# Tuning a nanobody against an Acinetobacter helix-turn-helix protein

The target was a DNA-binding helix-turn-helix (HTH) domain-containing protein from Acinetobacter, or possibly one domain of it. The site combined helical surfaces with the C-terminal loop.

Target sequence: MAQKVATPLIQVDPAVFTRFIQENDGAVRGLLLSQLEDILIQGCMAVYGNNQTRIAEALGVNRGTLRTRMKELGYIGL

Starting nanobody: EVQLVESGGGLVQAGGSLRLFCAASGFSLGGYGMAWLRQAPGKRREWVALISVTGFAQYADSVKDRFTISRDNAKNTVSLQMNSLKPEDTAIYFCARYDSNGRPLWGQGTQVTVSS

Modelled complex:
């Protein structure tokens, strides 16, 4: 009798993912982690608003760490 | 060598349009958020548009609904479509990003001049 496995929150199309790996050889991990981090920040902003302190709390990081990441990801102006 | 090179600036009549381009070399643009800034004569450099790694765009109030930032990660470029240009948009425009240490990197800029 097979048990159902809980559906993971993140699912990828195998063909799309294979192409991503092939097209970004040498950079796959960094590009994917940056995309995920961007999605997390967007999600937190949608749920909690543009309050950096609240977003940092929700993500489990300190506000200084969040601010540095938001700069690099394109959420804070120069 | 990590480099950003802006192009597409020029002289245009008020109400006109321009499209700026930013070519990145020495790094993959897709891993970074990108920005356009501008510096008018006698003024400080100010941001006008931001685009996140996945394409979430933000604009300064002064350019909202007139400018559109976009990225083409396959070509390693960012662009800024500028419509309904005003003399107050006259400036040198810079493409920029932060690195992981919070240090900014930008190019030499491209001049946009809007005449009445």
């Amino acid at each position: 009798m097979a048990q159902k496995v809980a559906t993971p929150l993140i699912q990828v199309d195998p063909a799309v993912f294979t192409r991503f790996i092939q097209e970004n050889d040498g950079a796959v991990r960094g590009l994917l982690l940056s995309q995920l981090e961007d999605i997390l920040i967007q999600g937190c902003m949608a749920v909690y608003g543009n309050n950096q302190t609240r977003i940092a709390e929700a993500l489990g990081v300190n506000r200084g760490t969040l601010r540095t990441r938001m700069k690099e990801l394109g959420y804070i102006g120069l | 060598e990590v480099q950003l090179v802006e192009s597409g600036g020029g002289l245009v009549q008020a109400g006109g349009s321009l499209r700026l381009f930013c070519a990145a070399s020495g790094f993959s643009l897709g891993g970074y958020g990108m920005a356009w800034l501008r510096q008018a004569p006698g003024k400080r450099r100010e941001w006008v548009a931001l685009i996140s790694v996945t394409g979430f765009a933000q604009y300064a109030d002064s350019v909202k609904d007139r400018f559109t930032i976009s990225r083409d990660n396959a070509k390693n470029t960012v662009s800024l479509q500028m419509n309904s240009l005003k003399p107050e948009d006259t400036a040198i425009y810079f493409c920029a990003r932060y690195d992981s240490n919070g240090r900014p990197l930008w190019g030499q800029g491209t001049q946009v001049t809007v005449s009445s």

Residues are numbered sequentially along each chain, without an antibody scheme, and belong to the nanobody unless marked as the target's. Initially, CDR1 lay against target Ser34 and Glu72, CDR2 reached from target Asp38 to the terminal loop, and CDR3 and the framework met the target's last residues.

All structures and binding changes here were computational predictions, not experimental observations. Each candidate was built from the running best and compared with it.

## G30A + F56R

Gly30 in CDR1 grazed target Leu31, while Phe56 in CDR2 rested on target Gln42 and Tyr75. The candidate ranked far worse and yielded no reliable pose. Losing the aromatic ring may have mattered, but the mutations were not separated.

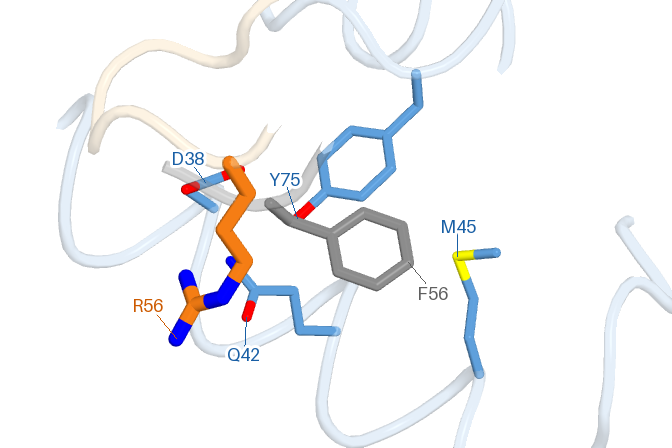
F56R near target Asp38, Gln42, Met45 and Tyr75, with the old side chain gray, the new one orange and target residues blue. Each close-up shows one of several predicted models, with close polar atoms joined by dashes; the text goes by what most predictions agree on, which may be fewer bonds.

## G31W + V53I + F56Y

In CDR1, the Gly31 backbone hydrogen-bonded to target Ser34. In CDR2, Val53 sat among target Ser34, Gln35, Asp38 and Leu73, and Phe56 met target Gln42 and Tyr75. Together the mutations were predicted to improve binding, giving a new running best.

Trp31 covered target Ala27, Gly30 and Leu31, while Ile53 and Tyr56 kept their predecessors' contacts. Extra buried surface plausibly outweighed losing the bonds from Gly31 to target Ser34 and from Ser100 to target Glu72, though no single mutation could be credited.

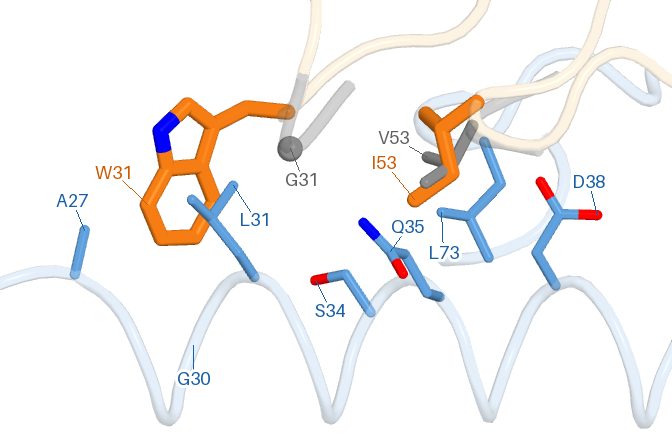
V53I and G31W with target Ala27, Gly30, Leu31, Ser34, Asp38 and Leu73.

## L50S

Leu50 in CDR2 lay against target Ile76 and Gly77. Serine was expected to reduce affinity sharply. It touched target Gly74 instead, Trp31 changed partners, and Gly33 lost its backbone hydrogen bond with target Glu72. Shrinking this side chain alone apparently unsettled CDR1 too.

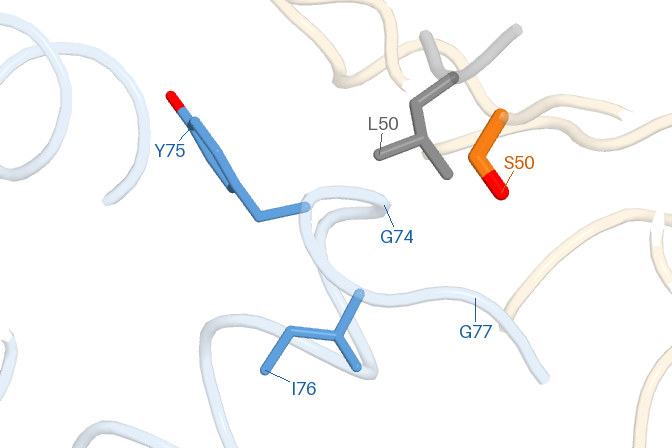
L50S beside target Gly74, Tyr75, Ile76 and Gly77.

## T54A + Y98R

Thr54 in CDR2 hydrogen-bonded to target Asp38 and Gln42. Tyr98 in CDR3 contacted target Lys71 and Leu78 and bonded to the target's Gly77 backbone. This pair ranked far worse, and the nanobody could not be confidently placed. Alanine lacks threonine's hydroxyl, and arginine would bring positive charge near a lysine; either could have been responsible.

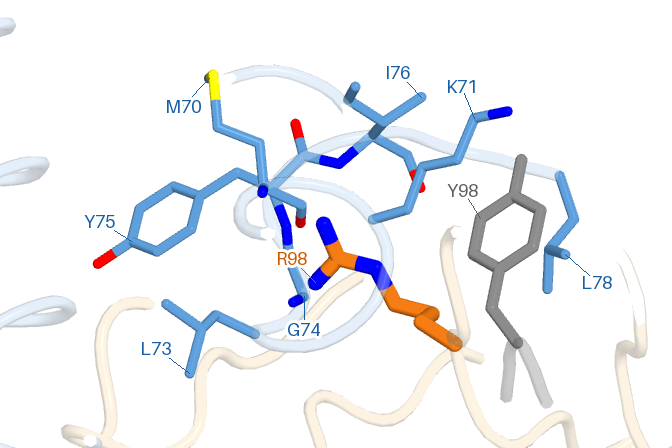
Y98R laid onto the earlier pose, near target Lys71, Ile76 and Leu78.

## L50M + P104E

Leu50 touched target Ile76 and Gly77, and Pro104 in CDR3 touched target Leu78. The mutations were predicted to impair binding severely. No dependable pose emerged, though placing a charge beside the target's leucine was one possible cost.

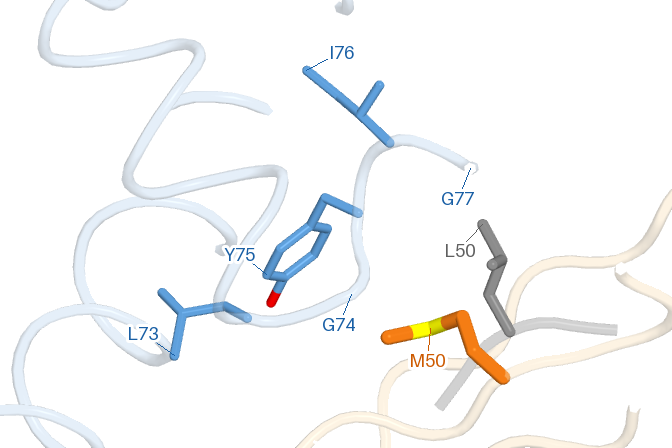
L50M alongside the target stretch from Leu73 to Gly77.

## Q58L

Gln58 in CDR2 only brushed target Met45, Gly74 and Tyr75. With leucine there, the candidate ranked far worse. Leu58 settled against target Tyr75, but Leu50 left target Ile76, Pro104 left target Leu78, and Tyr98 lost its bond to target Gly77. In this setting, the new contact seemed to cost more than it returned.

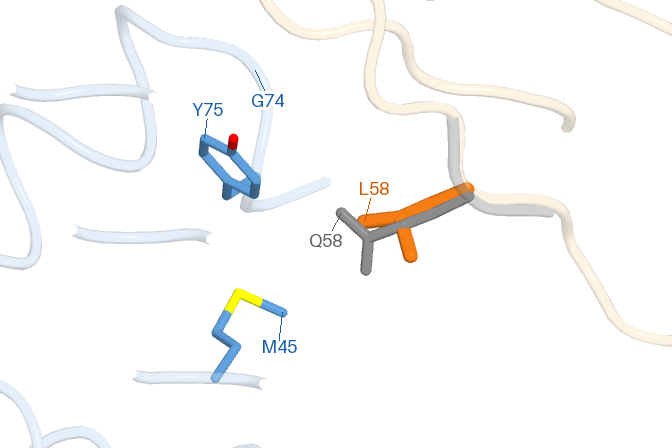
Q58L with target Met45, Gly74 and Tyr75.

## P104G

Pro104 leaned on target Leu78. Glycine was expected to reduce affinity greatly, and the pose became uncertain. Proline offers a nonpolar ring and a constrained backbone, so its removal may have both cost packing and loosened CDR3.

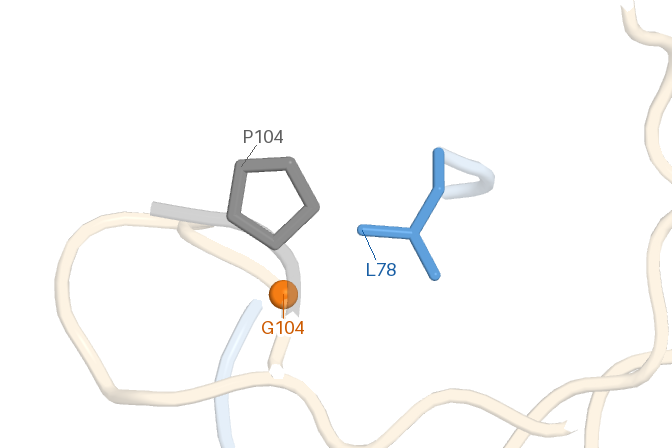
P104G superimposed on the earlier pose beside target Leu78.

## W31F + Y56G + Y98R

Trp31 covered target Ala27, Gly30 and Leu31; Tyr56 met target Gln42 and Tyr75; Tyr98 engaged target Lys71, Gly77 and Leu78. The combination ranked far worse, without a trustworthy pose. Stripping aromatic surface from every CDR probably hurt, but the blame could not be divided.

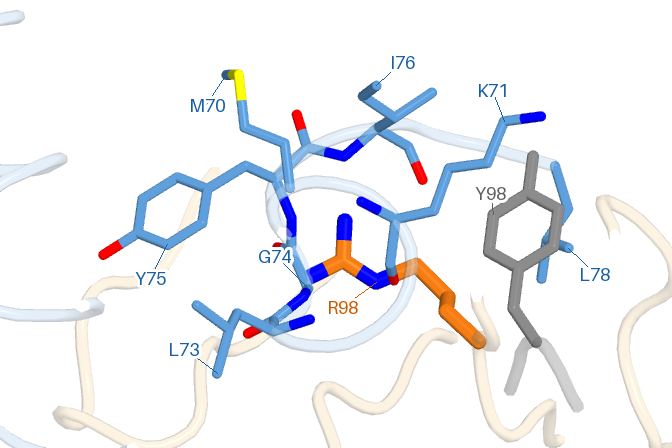
Y98R placed on the earlier pose, with target Lys71, Tyr75 and Leu78.

## G30L

Gly30 made only glancing contact with target Leu31. Leucine was expected to enhance affinity and joined the running best. Leu30 now packed against that target leucine, probably extending the hydrophobic patch beside Trp31.

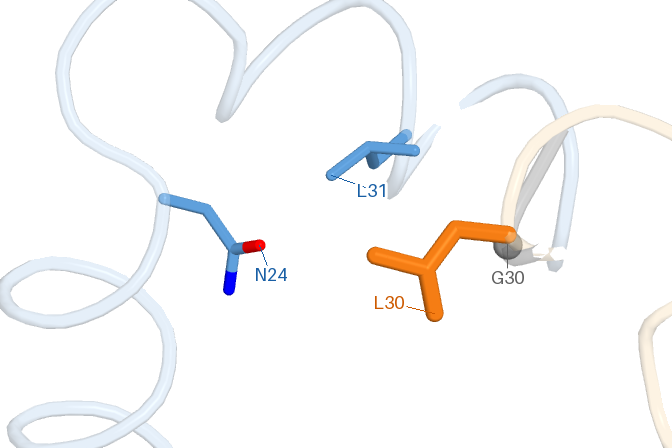
G30L near target Asn24 and Leu31.

## L50S + Q58L

In the running best, Leu50 contacted target Tyr75, Ile76 and Gly77, while Gln58 skimmed target Met45, Gly74 and Tyr75. The pair ranked better and was carried forward, although each mutation alone had ranked far worse.

Ser50 hydrogen-bonded to the backbone of target Gly74 and Ile76, and Leu58 lay against target Tyr75 and Leu78. Ala35 and framework Trp47 gained packing with target Ile76, Trp47 also bonding to its backbone, while Leu37 released target Leu78. Serine may have made room for the loop to resettle while Leu58 supported it. G30L was also present this time, so its influence could not be excluded.

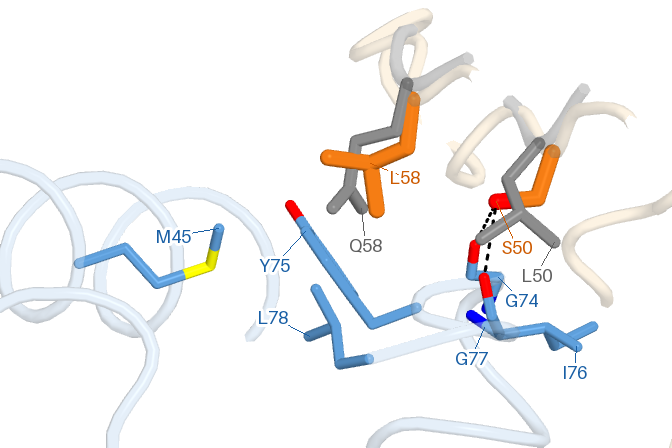
L50S + Q58L with target Met45 and the loop from Gly74 to Leu78.

## G33S + L58F + G102E

Gly33 in CDR1 shared a backbone hydrogen bond with target Glu72, Leu58 touched target Tyr75 and Leu78, and Gly102 in CDR3 grazed target Thr68. These changes were predicted to impair binding strongly.

The pose shifted: Ser33 bonded to the backbone of target Leu73, Phe58 met target Gly74 and Tyr75, and Glu102 found no steady partner. Leu30 also lost target Leu31. Added bulk at 33 or 58 may have displaced the nanobody.

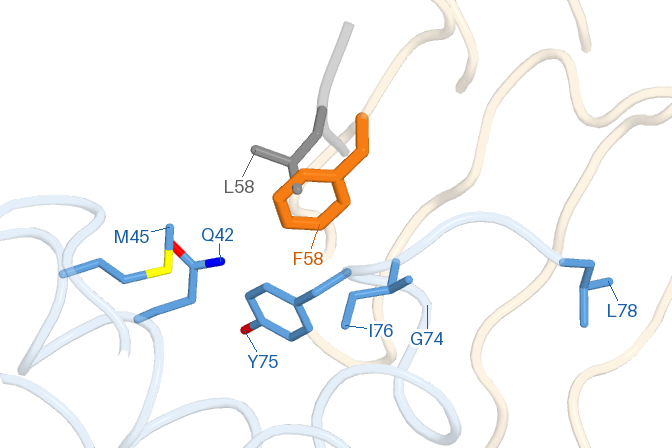
L58F among target Met45, Gly74, Tyr75 and Leu78.

## L29I + N101D

Leu29 in CDR1 had no stable target contact, and Asn101 in CDR3 scarcely reached target Thr68. The candidate ranked far worse. Neither new residue held the target, yet the pose moved, taking Leu30 off target Leu31 and Trp31 off target Ala27 and Gly30. Contacts at the mutated positions did not explain this.

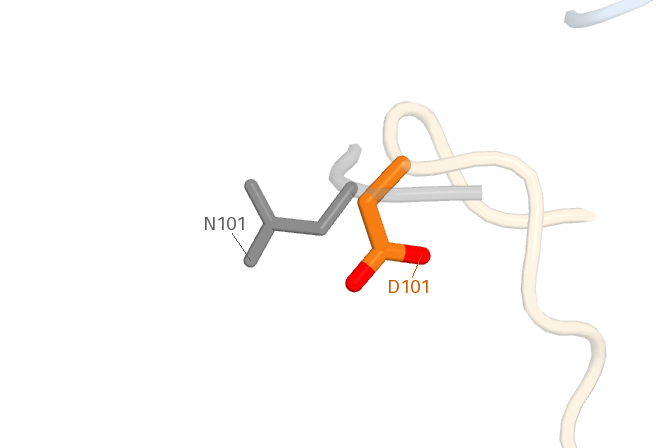
N101D with the old binder laid onto the new pose and no target residue close enough to draw.

## Y56S + Y98R

Tyr56 rested on target Gln42, Met45 and Tyr75, and Tyr98 on target Lys71 and Ile76. Replacing both was expected to reduce affinity substantially and left no credible pose. The broad rings probably supplied packing that the replacements could not.

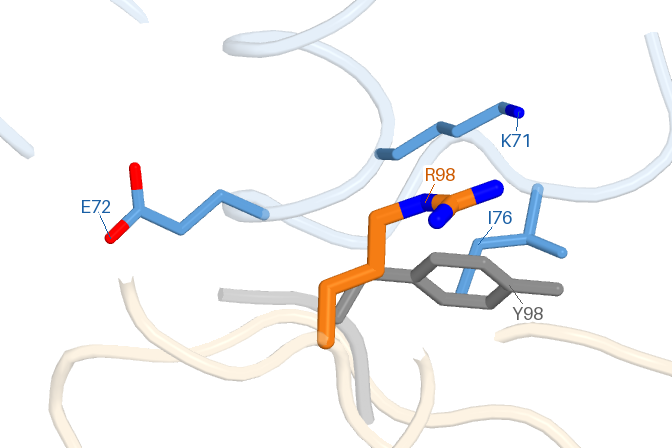
Y98R overlaid on the earlier pose near target Lys71, Glu72 and Ile76.

## Y32R + M34F + A35Y

In CDR1, Tyr32 contacted target Glu72, Met34 brushed target Gly74 and Ile76, and Ala35 touched target Ile76. This candidate ranked far worse.

Arg32 formed a salt bridge with target Glu72, Tyr35 hydrogen-bonded along the target's backbone, and Phe34 had no lasting contact. However, Trp47 and Ser50 lost their bonds to target Ile76. The bulky tyrosine may have disrupted a better arrangement, so new contacts alone were a poor guide.

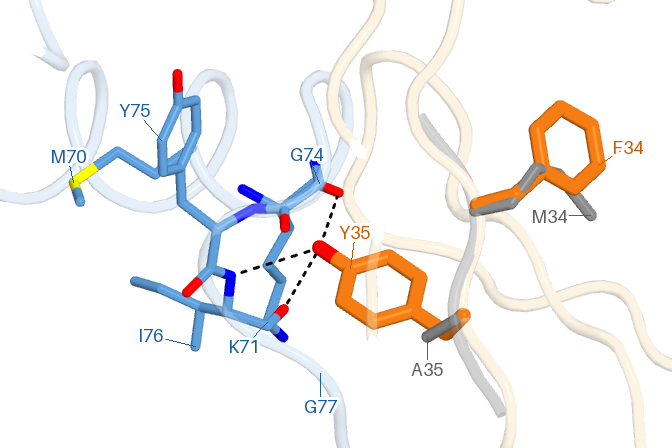
A35Y and M34F with target Lys71, Gly74, Tyr75, Ile76 and Gly77.

## S52W

Ser52 in CDR2 hydrogen-bonded to target Asp38 and touched target Tyr75. Tryptophan was predicted to impair binding heavily, and no pose was convincing. It removed the hydroxyl and was probably too large for the space.

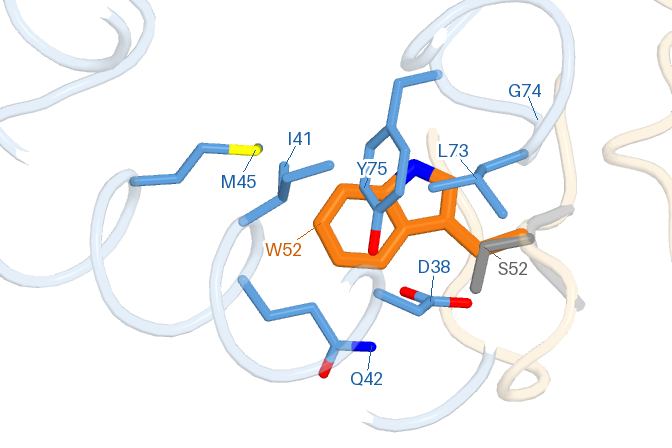
S52W laid onto the earlier pose among target Asp38, Ile41, Gln42 and Tyr75.

## A35W + T54K + N101L

Ala35 touched target Ile76, Thr54 bonded to target Asp38 and Gln42, and Asn101 grazed target Thr68. The candidate ranked far worse, with no reliable placement. Crowding at 35 or loss of the Thr54 hydroxyl could have contributed, despite lysine's potential attraction to aspartate.

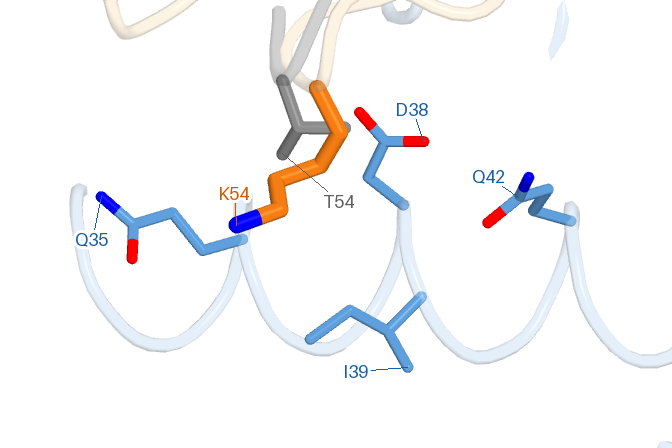
T54K near target Gln35, Asp38, Ile39 and Gln42.

## The overall best design

The overall best carried G30L + G31W + L50S + V53I + F56Y + Q58L. It ranked far better than the start, with a confidently predicted interface.

Final nanobody: EVQLVESGGGLVQAGGSLRLFCAASGFSLLWYGMAWLRQAPGKRREWVASISITGYALYADSVKDRFTISRDNAKNTVSLQMNSLKPEDTAIYFCARYDSNGRPLWGQGTQVTVSS

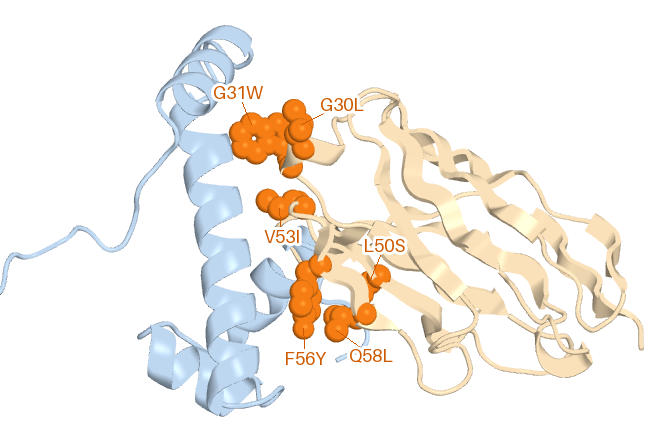
The whole final complex, with the target pale blue, the binder pale orange and side chains differing from the start as orange spheres.

## What this target wants from a binder

The predictions favored hydrophobic side chains, Leu30 and Trp31, over target Leu31. At target Asp38 they favored small hydroxyl-bearing residues, Ser52 and Thr54, flanking a branched nonpolar residue at 53. The best design also kept aromatic rings at 56, against target Tyr75, and at 98, against target Lys71, with Gly33 bonding to the backbone of target Glu72.

Along the target's terminal loop, the predictions favored a small hydrogen-bonding Ser50 together with a nonpolar Leu58, supported by Ala35 and Trp47. They argued against making either change without the other, against tryptophan at 52, and against glycine at 104. Bulky residues at 35, replacements for Thr54, nonaromatic residues at 56 and arginine at 98 also looked unfavorable, although these appeared only alongside other mutations.